Side-chain swaps in a nanobody against a Runella lipoprotein-sorting protein

The target is an outer membrane lipoprotein-sorting protein from Runella.

Target sequence: MSIPVSYWKLFVAFFVVNQLIAQNVRKVSATMTMRTAHKGKTINTRAELCYATSGRMVTLFPKPAELYVFNNSNGEIKVFDPTKNTVLQQQNATYSTETTQFFYFLHNRKADLGLSSMGFSLSQTKFEDGLMISTWKSPTPMAKSIKRVELVHKGQNPIFMKYIDPSERTIKKVYYYEYTKLGSVDFPQTITQIDYVTAKDSIITKTAYGALKINEQVTSTLLDFVIPANAKILK

Starting nanobody, numbered sequentially along its chain: DVQLQESGGGLVQAGGSLRLSCAASGSILIFYLMGWWRQAPGKEREFVARISRDGDTDLADSVKGRFTISIDSAENTLALQMNRLKPEDTAVYYCFANFFLLYWGQGTQVTVSS

Backbone model:
């Protein structure tokens, strides 16, 4: 007895449709945990977020009381406190979603992670042990604090950044790892930052993204949240 | 361009109290981590206290039980309550905050006389 031809047609159509849907990310939801360690003690921040590739992000910090943060690609930020029914709003380019990891990885900016947009200029590229190492010179306004950034790629993926001050001291390291597929792109689920206050004293922050979902898999309603019209506007 | 401004420093007798405040140019509530570091004359900068968005706090052993860190969301400030001050607490105190970068204030002087 042969298998009916209809099973093959359903099987093929299923594969084609799934491949096309998985390639284009329009929104992503995640859990975020930041663990900061200093002198053997760790403290934690947790959040839930949803990012639309159109440029909007909503982040929920559930503790100690719920707080909603809304930001967009234009640098507008709103902070809503549902317990007090208050909203603080501000305009600042620093809060733009175009300075976020979601923007860099989902909009094909992982070649420089926004360094050129911040005014850094590429001064050197070399290849060593299968890695690409690029050196980026700081713009004049930053030159007193940061002399250069070294950025390392494995293939197309950034894996390491190092910030160096005018005295040739390392002031920050960033590691990108635990890459996973998020639609058609590689996305680092874990980022470790080391901020050097002195050569012997550093703050280590590990950011982990979990429960990553895209498009129709996103059940979060964060992007649809509307701040109550009667919320008191703080200045 | 996040800007942090400390206030509340000054001269105090040993055993006294001071309250430091740190105001941010933007909403303080977006920071994942905030805190205080200090630098005494002739010494390296050292950690004092930090607080996370979740309300977890951590204090240096040398100030534990004497200092309290808090966020005042109504005032949009980070605070450091310093009680039972000792001459060794004399230092410039720096506010810091973490958003996408680590931001520092310009510092405020605390002097504890014996």
């Amino acid at each position: 007895m042969s298998i009916p031809v209809s099973y093959w047609k359903l099987f093929v159509a299923f594969f084609v449709v799934n491949q096309l849907i998985a390639q284009n990310v329009r929104k992503v939801s995640a859990t975020m945990t930041m663990r900061t360690a200093h002198k053997g003690k760790t403290i934690n921040t947790r959040a839930e977020l949803c990012y639309a590739t159109s440029g909007r992000m909503v982040t929920l910090f559930p503790k100690p009381a719920e707080l909603y943060v809304f930001n967009n690609s234009n640098g507008e930020i709103k902070v809503f406190d549902p317990t007090k029914n208050t909203v603080l709003q501000q305009q600042n380019a620093t809060y733009s979603t175009e300075t976020t990891q979601f923007f860099y990885f989902l909009h094909n900016r992982k070649a420089d992670l926004g360094l050129s947009s911040m005014g850094f200029s590429l001064s050197q590229t070399k290849f060593e042990d299968g890695l690409m190492i690029s050196t980026w010179k700081s713009p004049t306004p930053m030159a007193k604090s940061i002399k250069r950034v070294e950025l390392v790629h494995k293939g197309q993926n950034p894996i390491f950044m190092k910030y160096i001050d005018p005295s040739e001291r390392t002031i920050k390291k960033v590691y990108y790892y635990e890459y996973t597929k998020l639609g058609s792109v590689d996305f680092p689920q874990t980022i470790t930052q080391i901020d050097y206050v002195t050569a012997k004293d550093s703050i280590i922050t590990k950011t982990a993204y979990g429960a990553l979902k895209i498009n129709e898999q996103v059940t979060s309603t964060l992007l649809d949240f509307v701040i109550p019209a009667n919320a008191k506007i703080l200045k | 361009d996040v800007q942090l401004q400390e206030s509340g420093g000054g001269l105090v007798q040993a055993g006294g109290s001071l309250r430091l405040s740190c105001a941010a140019s933007g909403s303080i509530l977006i920071f994942y981590l905030m805190g205080w570091w200090r630098q005494a004359p002739g010494k390296e900068r050292e950690f004092v206290a930090r607080i996370s968005r979740d309300g977890d706090t951590d204090l240096a052993d040398s100030v534990k039980g004497r200092f309290t860190i808090s966020i005042d969301s109504a005032e949009n400030t980070l605070a450091l309550q310093m009680n039972r001050l000792k001459p060794e607490d004399t230092a410039v105190y720096y506010c810091f905050a973490n958003f996408f970068l680590l931001y520092w204030g310009q510092g405020t002087q605390v002097t504890v006389s014996s």

All structures and binding outcomes here are computational estimates, and none has been measured.

1. Q: If L102->N is made in the binder's CDR3, would you expect a stronger or weaker binder? A: Far stronger, by prediction. The starting design has no reliably modelled position on the target, so there are no old contacts to compare. N102 rests against the target's strand residue D195 and hydrogen bonds to it. An amide can donate a hydrogen bond to a carboxylate and leucine's side chain cannot, which may help settle the binder in place. This design becomes the baseline.

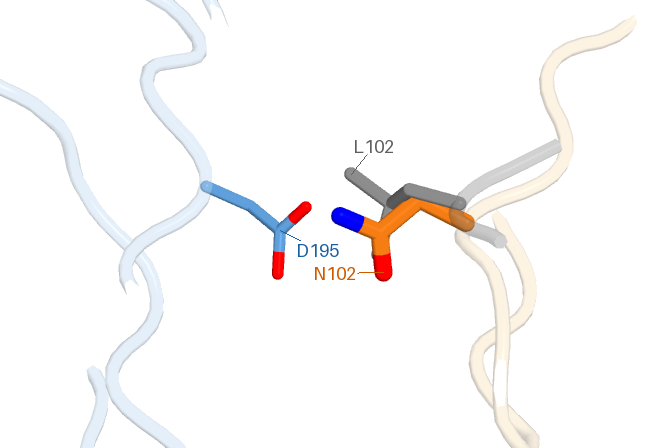
L102->N beside target D195, with the old side chain in gray, the new one in orange and the target in blue. Each close-up shows one of several predicted models, with close polar atoms joined by dashes; the text follows the consensus of the predictions, so the two can differ.

2. Q: Is R53->I, in CDR2, predicted to weaken the interaction with the target? A: No, it is essentially unaffected. R53 lies against target F61 and P64 and hydrogen bonds to the backbone of target K63, whereas the shorter I53 finds no lasting partner. Binder S25 also loses its backbone hydrogen bond to target Q90. These contacts apparently contribute little here, and the baseline stays.

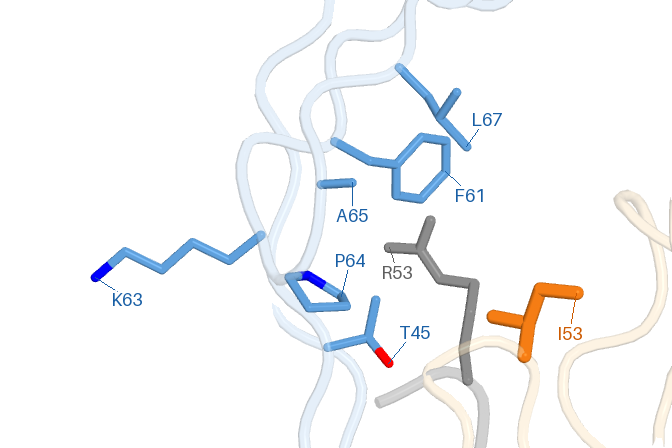
R53->I with target F61, K63 and P64.

3. Q: Does the variant with Y32->Q in CDR1 and F100->M in CDR3 improve predicted binding? A: Yes, an improvement. Y32 sits against the target's strand residues M34, T45 and F61. Q32 gives up F61 but keeps the other two and hydrogen bonds to target T36 and T45, whose hydroxyls suit an amide. F100 only grazes the target, while M100 makes a backbone hydrogen bond to target Q193. Binder F99 also reaches target M34, and the binder's G26 backbone bonds to target Q90. This trial cannot divide the credit between the swaps, and both enter the baseline.

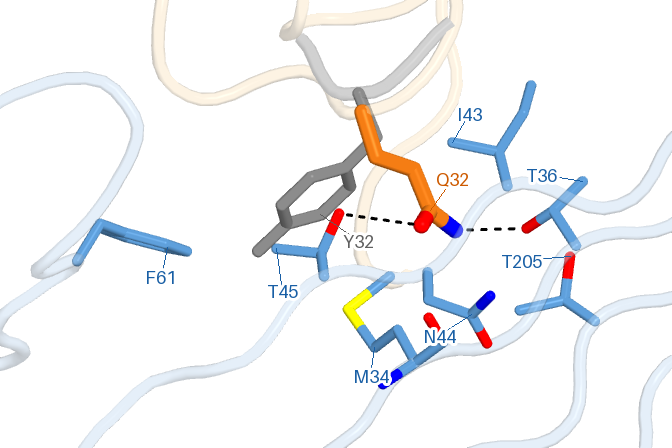
Y32->Q with target M34, T36, T45 and F61.

4. Q: With D56->P in CDR2, would you expect stronger or weaker binding? A: Neither; the prediction is comparable to before. D56 only brushes the target's K41, and P56 makes no consistent contact. Binder Q32 gains a hydrogen bond to the backbone of target M34, with no evident benefit. Position 56 seems peripheral, so the lost charge may matter little. The baseline keeps D56.

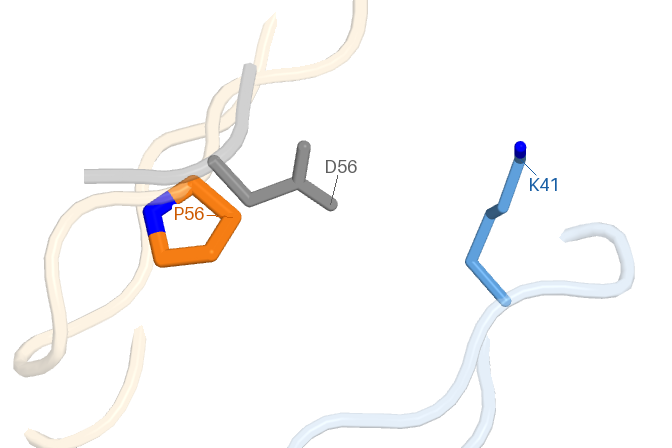
D56->P near target K41.

5. Q: Does L33->F, in CDR1, weaken the modelled interaction? A: No, it tightens. L33 contacts target I43, and the larger F33 spans both I43 and a second strand residue of the target, I203. A broad nonpolar ring plausibly covers these isoleucines better. Binder I30 also gains contact with target Y95, and binder Q32 with target I43. F33 joins the baseline.

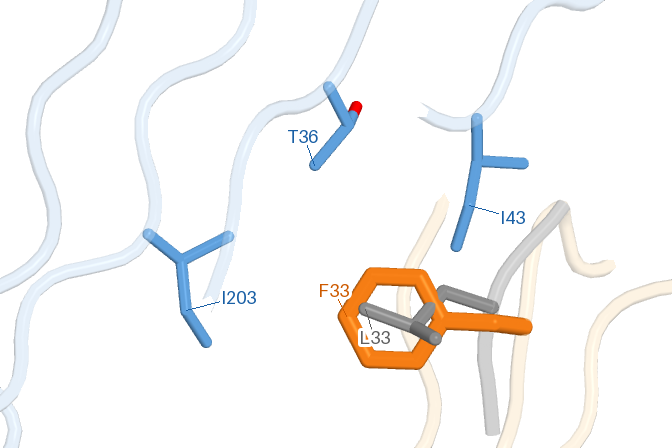
L33->F with target T36, I43 and I203.

6. Q: Is the R50->E variant, altered in CDR2, a predicted improvement? A: No, a large regression. Both R50 and E50 hydrogen bond to target H38, so having that bond is not enough. Binder Q32 and F33 gain contacts, but the framework residue W37 loses its contact with target H38 and its hydrogen bond to target D201, and binder I30 leaves target Y95. The shorter, oppositely charged side chain may unsettle the surrounding fit. R50 stays.

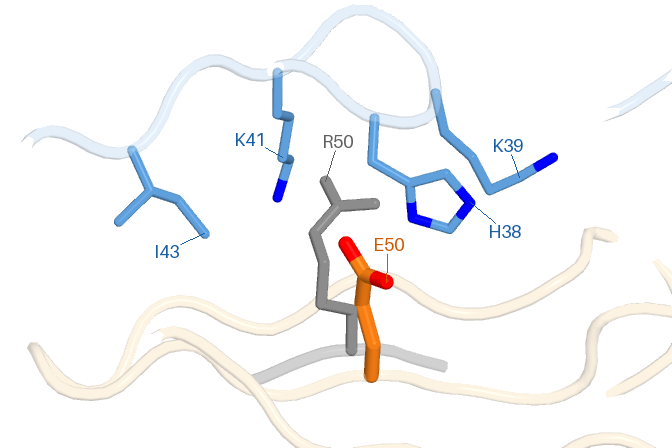
R50->E with target H38, K39, K41 and I43.

7. Q: If G26->W is made in CDR1, is the expected binding stronger or weaker? A: Neither; it is about the same. G26 offers a backbone hydrogen bond to target Q90, while W26 instead lays its ring against target I77 and the helix residue Y95. The binder's D1 and V2 backbones bond to target Y95, and binder I30 moves from there to target F61. However, binder S27 loses target V79 and binder F33 loses target I203. Gains and losses appear to cancel, and the baseline is unchanged.

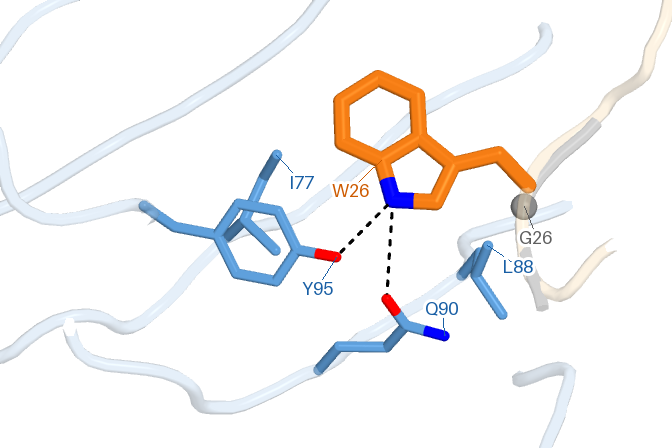
G26->W with target I77, L88, Q90 and Y95, the old binder overlaid on the new pose.

8. Q: Is M100->F, in CDR3, expected to weaken the interaction? A: No, it tightens. Both residues contact target M34 and make the backbone hydrogen bond to target Q193, but F100 also reaches target M32. Aromatic rings nestle well against methionines, which probably explains the gain. Since this swap restores the original residue, it suggests that Y32->Q supplied the benefit in trial 3. F100 goes into the baseline.

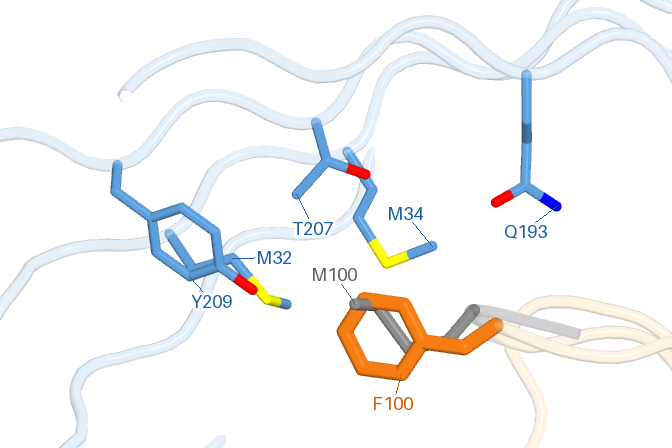
M100->F with target M32, M34 and Q193.

9. Q: Does D58->Y, in CDR2, improve computed binding? A: No; it is neither better nor worse. D58 lies against target K41. Y58 keeps that contact and adds the target's loop residue K39, while binder R50 settles against target H38. Lysines can accommodate either a nearby acid or a ring along their carbon chains, so this may be an even trade. The baseline keeps D58.

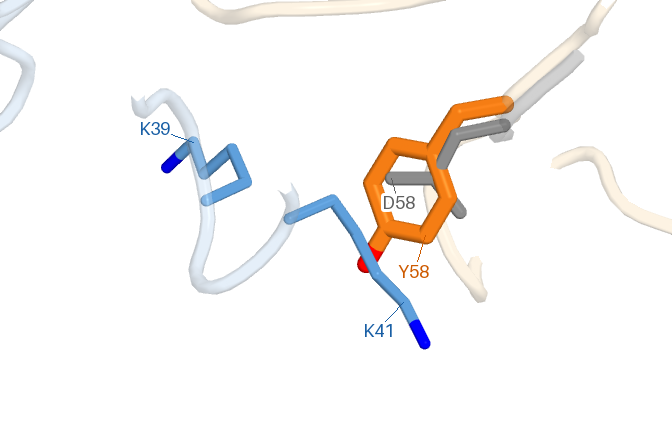
D58->Y with target K39 and K41.

10. Q: Would you expect R50->L, in CDR2, to give a stronger or weaker binder? A: Much weaker, by prediction. R50 hydrogen bonds to target H38 and leans on target I43, whereas L50 only skims H38. Leucine has neither arginine's reach nor its polar tip, a likely reason for the loss. New contacts from binder F33 to target T36 and binder W37 to target I203 do not compensate. The baseline stands.

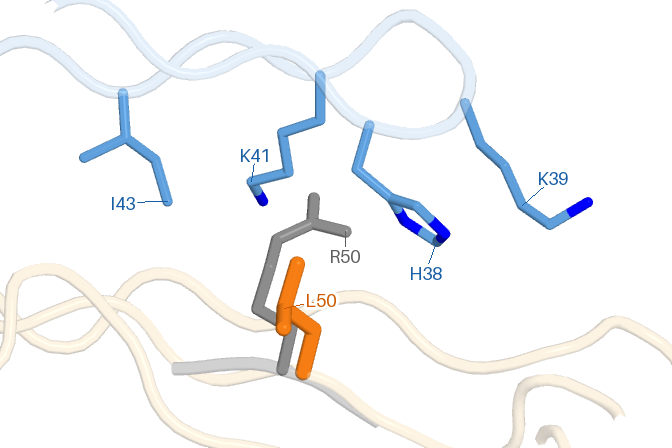
R50->L with target H38, K39, K41 and I43.

11. Q: Is R50->N, in CDR2, predicted to weaken the interaction? A: Yes, greatly. N50 is polar but short, and it hardly reaches target H38 and I43, both of which R50 engages. Binder Q32 also loses target I43, though it and binder R53 gain hydrogen bonds to the target's backbone. With glutamate, leucine and asparagine all faring badly, the site seems to need arginine's length, its positive tip, or both. R50 remains.

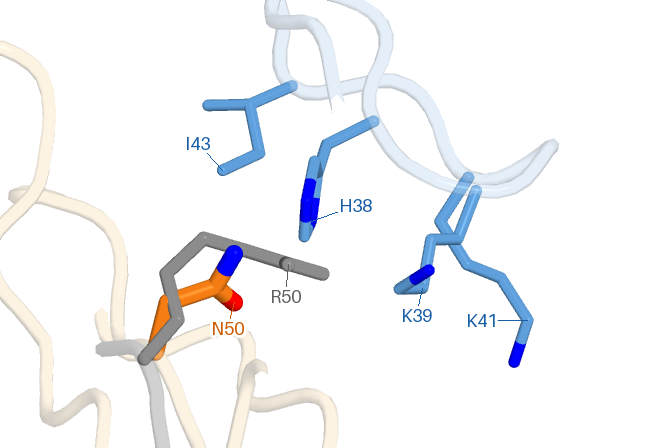
R50->N with target H38, K39, K41 and I43.

12. Q: Does N102->I, in CDR3, represent a predicted improvement? A: No, a regression. I102 still touches target D195 but cannot form the hydrogen bond that N102 makes, and a new bond from binder Q32 to the backbone of target M34 does not make up for it. As with the original leucine, a hydrocarbon seems a poor neighbour for this carboxylate. The baseline keeps N102.

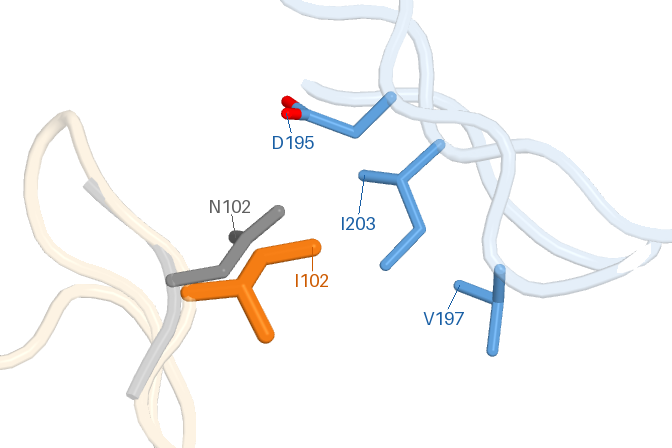
N102->I with target D195, V197 and I203.

13. Q: If G26->L and F33->L are both made in CDR1, would you expect stronger or weaker binding? A: Weaker, in the model. G26 only grazes target Q90 and Y95 in this baseline, and L26 gains contact with target I77 and Y95. L33 keeps target I43 but loses the I203 contact that F33 makes. Binder S25 and Q32 add hydrogen bonds, while binder D58 loses target K41 and binder F99 loses target M34. Trials 5 and 7 point to the missing ring at 33 as the likelier cause, though G26->L is not tested alone. Neither swap is kept.

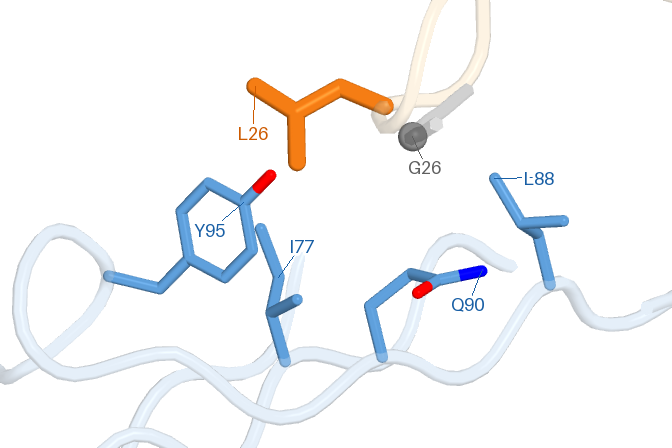
G26->L with target I77, L88, Q90 and Y95.

14. Q: Are F96->W and N102->R, both in CDR3, together expected to weaken the interaction? A: Yes, by a wide margin. W96 contacts target I203, as F96 does. R102 replaces asparagine's hydrogen bond to target D195 with a salt bridge, touches target I203 and hydrogen bonds to target T205. Despite this and some gains near the binder's N-terminus, binder I30 loses target V79, F33 loses target I203, and W37 loses its bond to target D201. Two larger side chains may crowd this area, but neither can be singled out. The baseline holds.

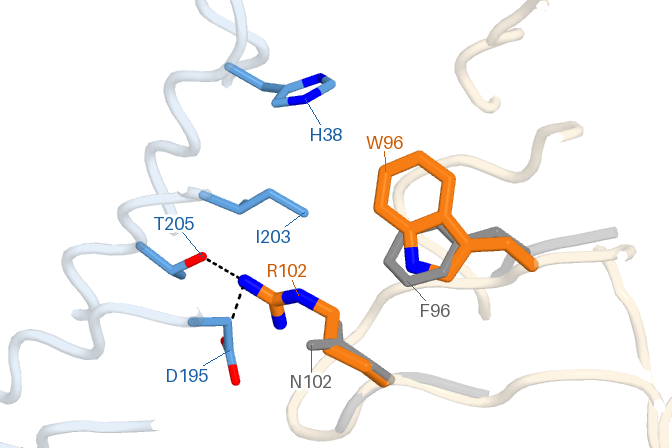
N102->R and F96->W with target H38, D195, I203 and T205.

The best design overall comes from trial 8 and differs from the start by Y32->Q, L33->F and L102->N. It has a confidently modelled interface and is predicted to bind far better than the starting nanobody.

Final sequence: DVQLQESGGGLVQAGGSLRLSCAASGSILIFQFMGWWRQAPGKEREFVARISRDGDTDLADSVKGRFTISIDSAENTLALQMNRLKPEDTAVYYCFANFFLNYWGQGTQVTVSS

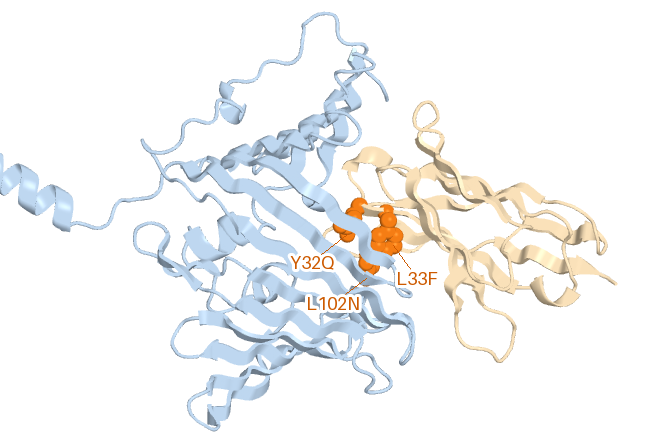
The final complex, with the target in pale blue, the binder in pale orange and the side chains that differ from the start as orange spheres.

Against this target's strands, the predictions favor a binder that matches polar and nonpolar patches side by side. They favor a compact amide at binder 102 for target D195, glutamine at 32 for target T36 and T45, and arginine at 50 for target H38 and I43. Phenylalanine is preferred at binder 33, spanning target I43 and I203, and at 100, over target M32 and M34. Binder W37 and F99 also contribute contacts, though neither is varied here. Binder positions 26, 53, 56 and 58 tolerate the single swaps tried but gain nothing from them. The predictions argue against shorter replacements for R50, aliphatic residues at 102, giving up the ring at 33 or 100, and enlarging 96 and 102 together, even when that adds a salt bridge.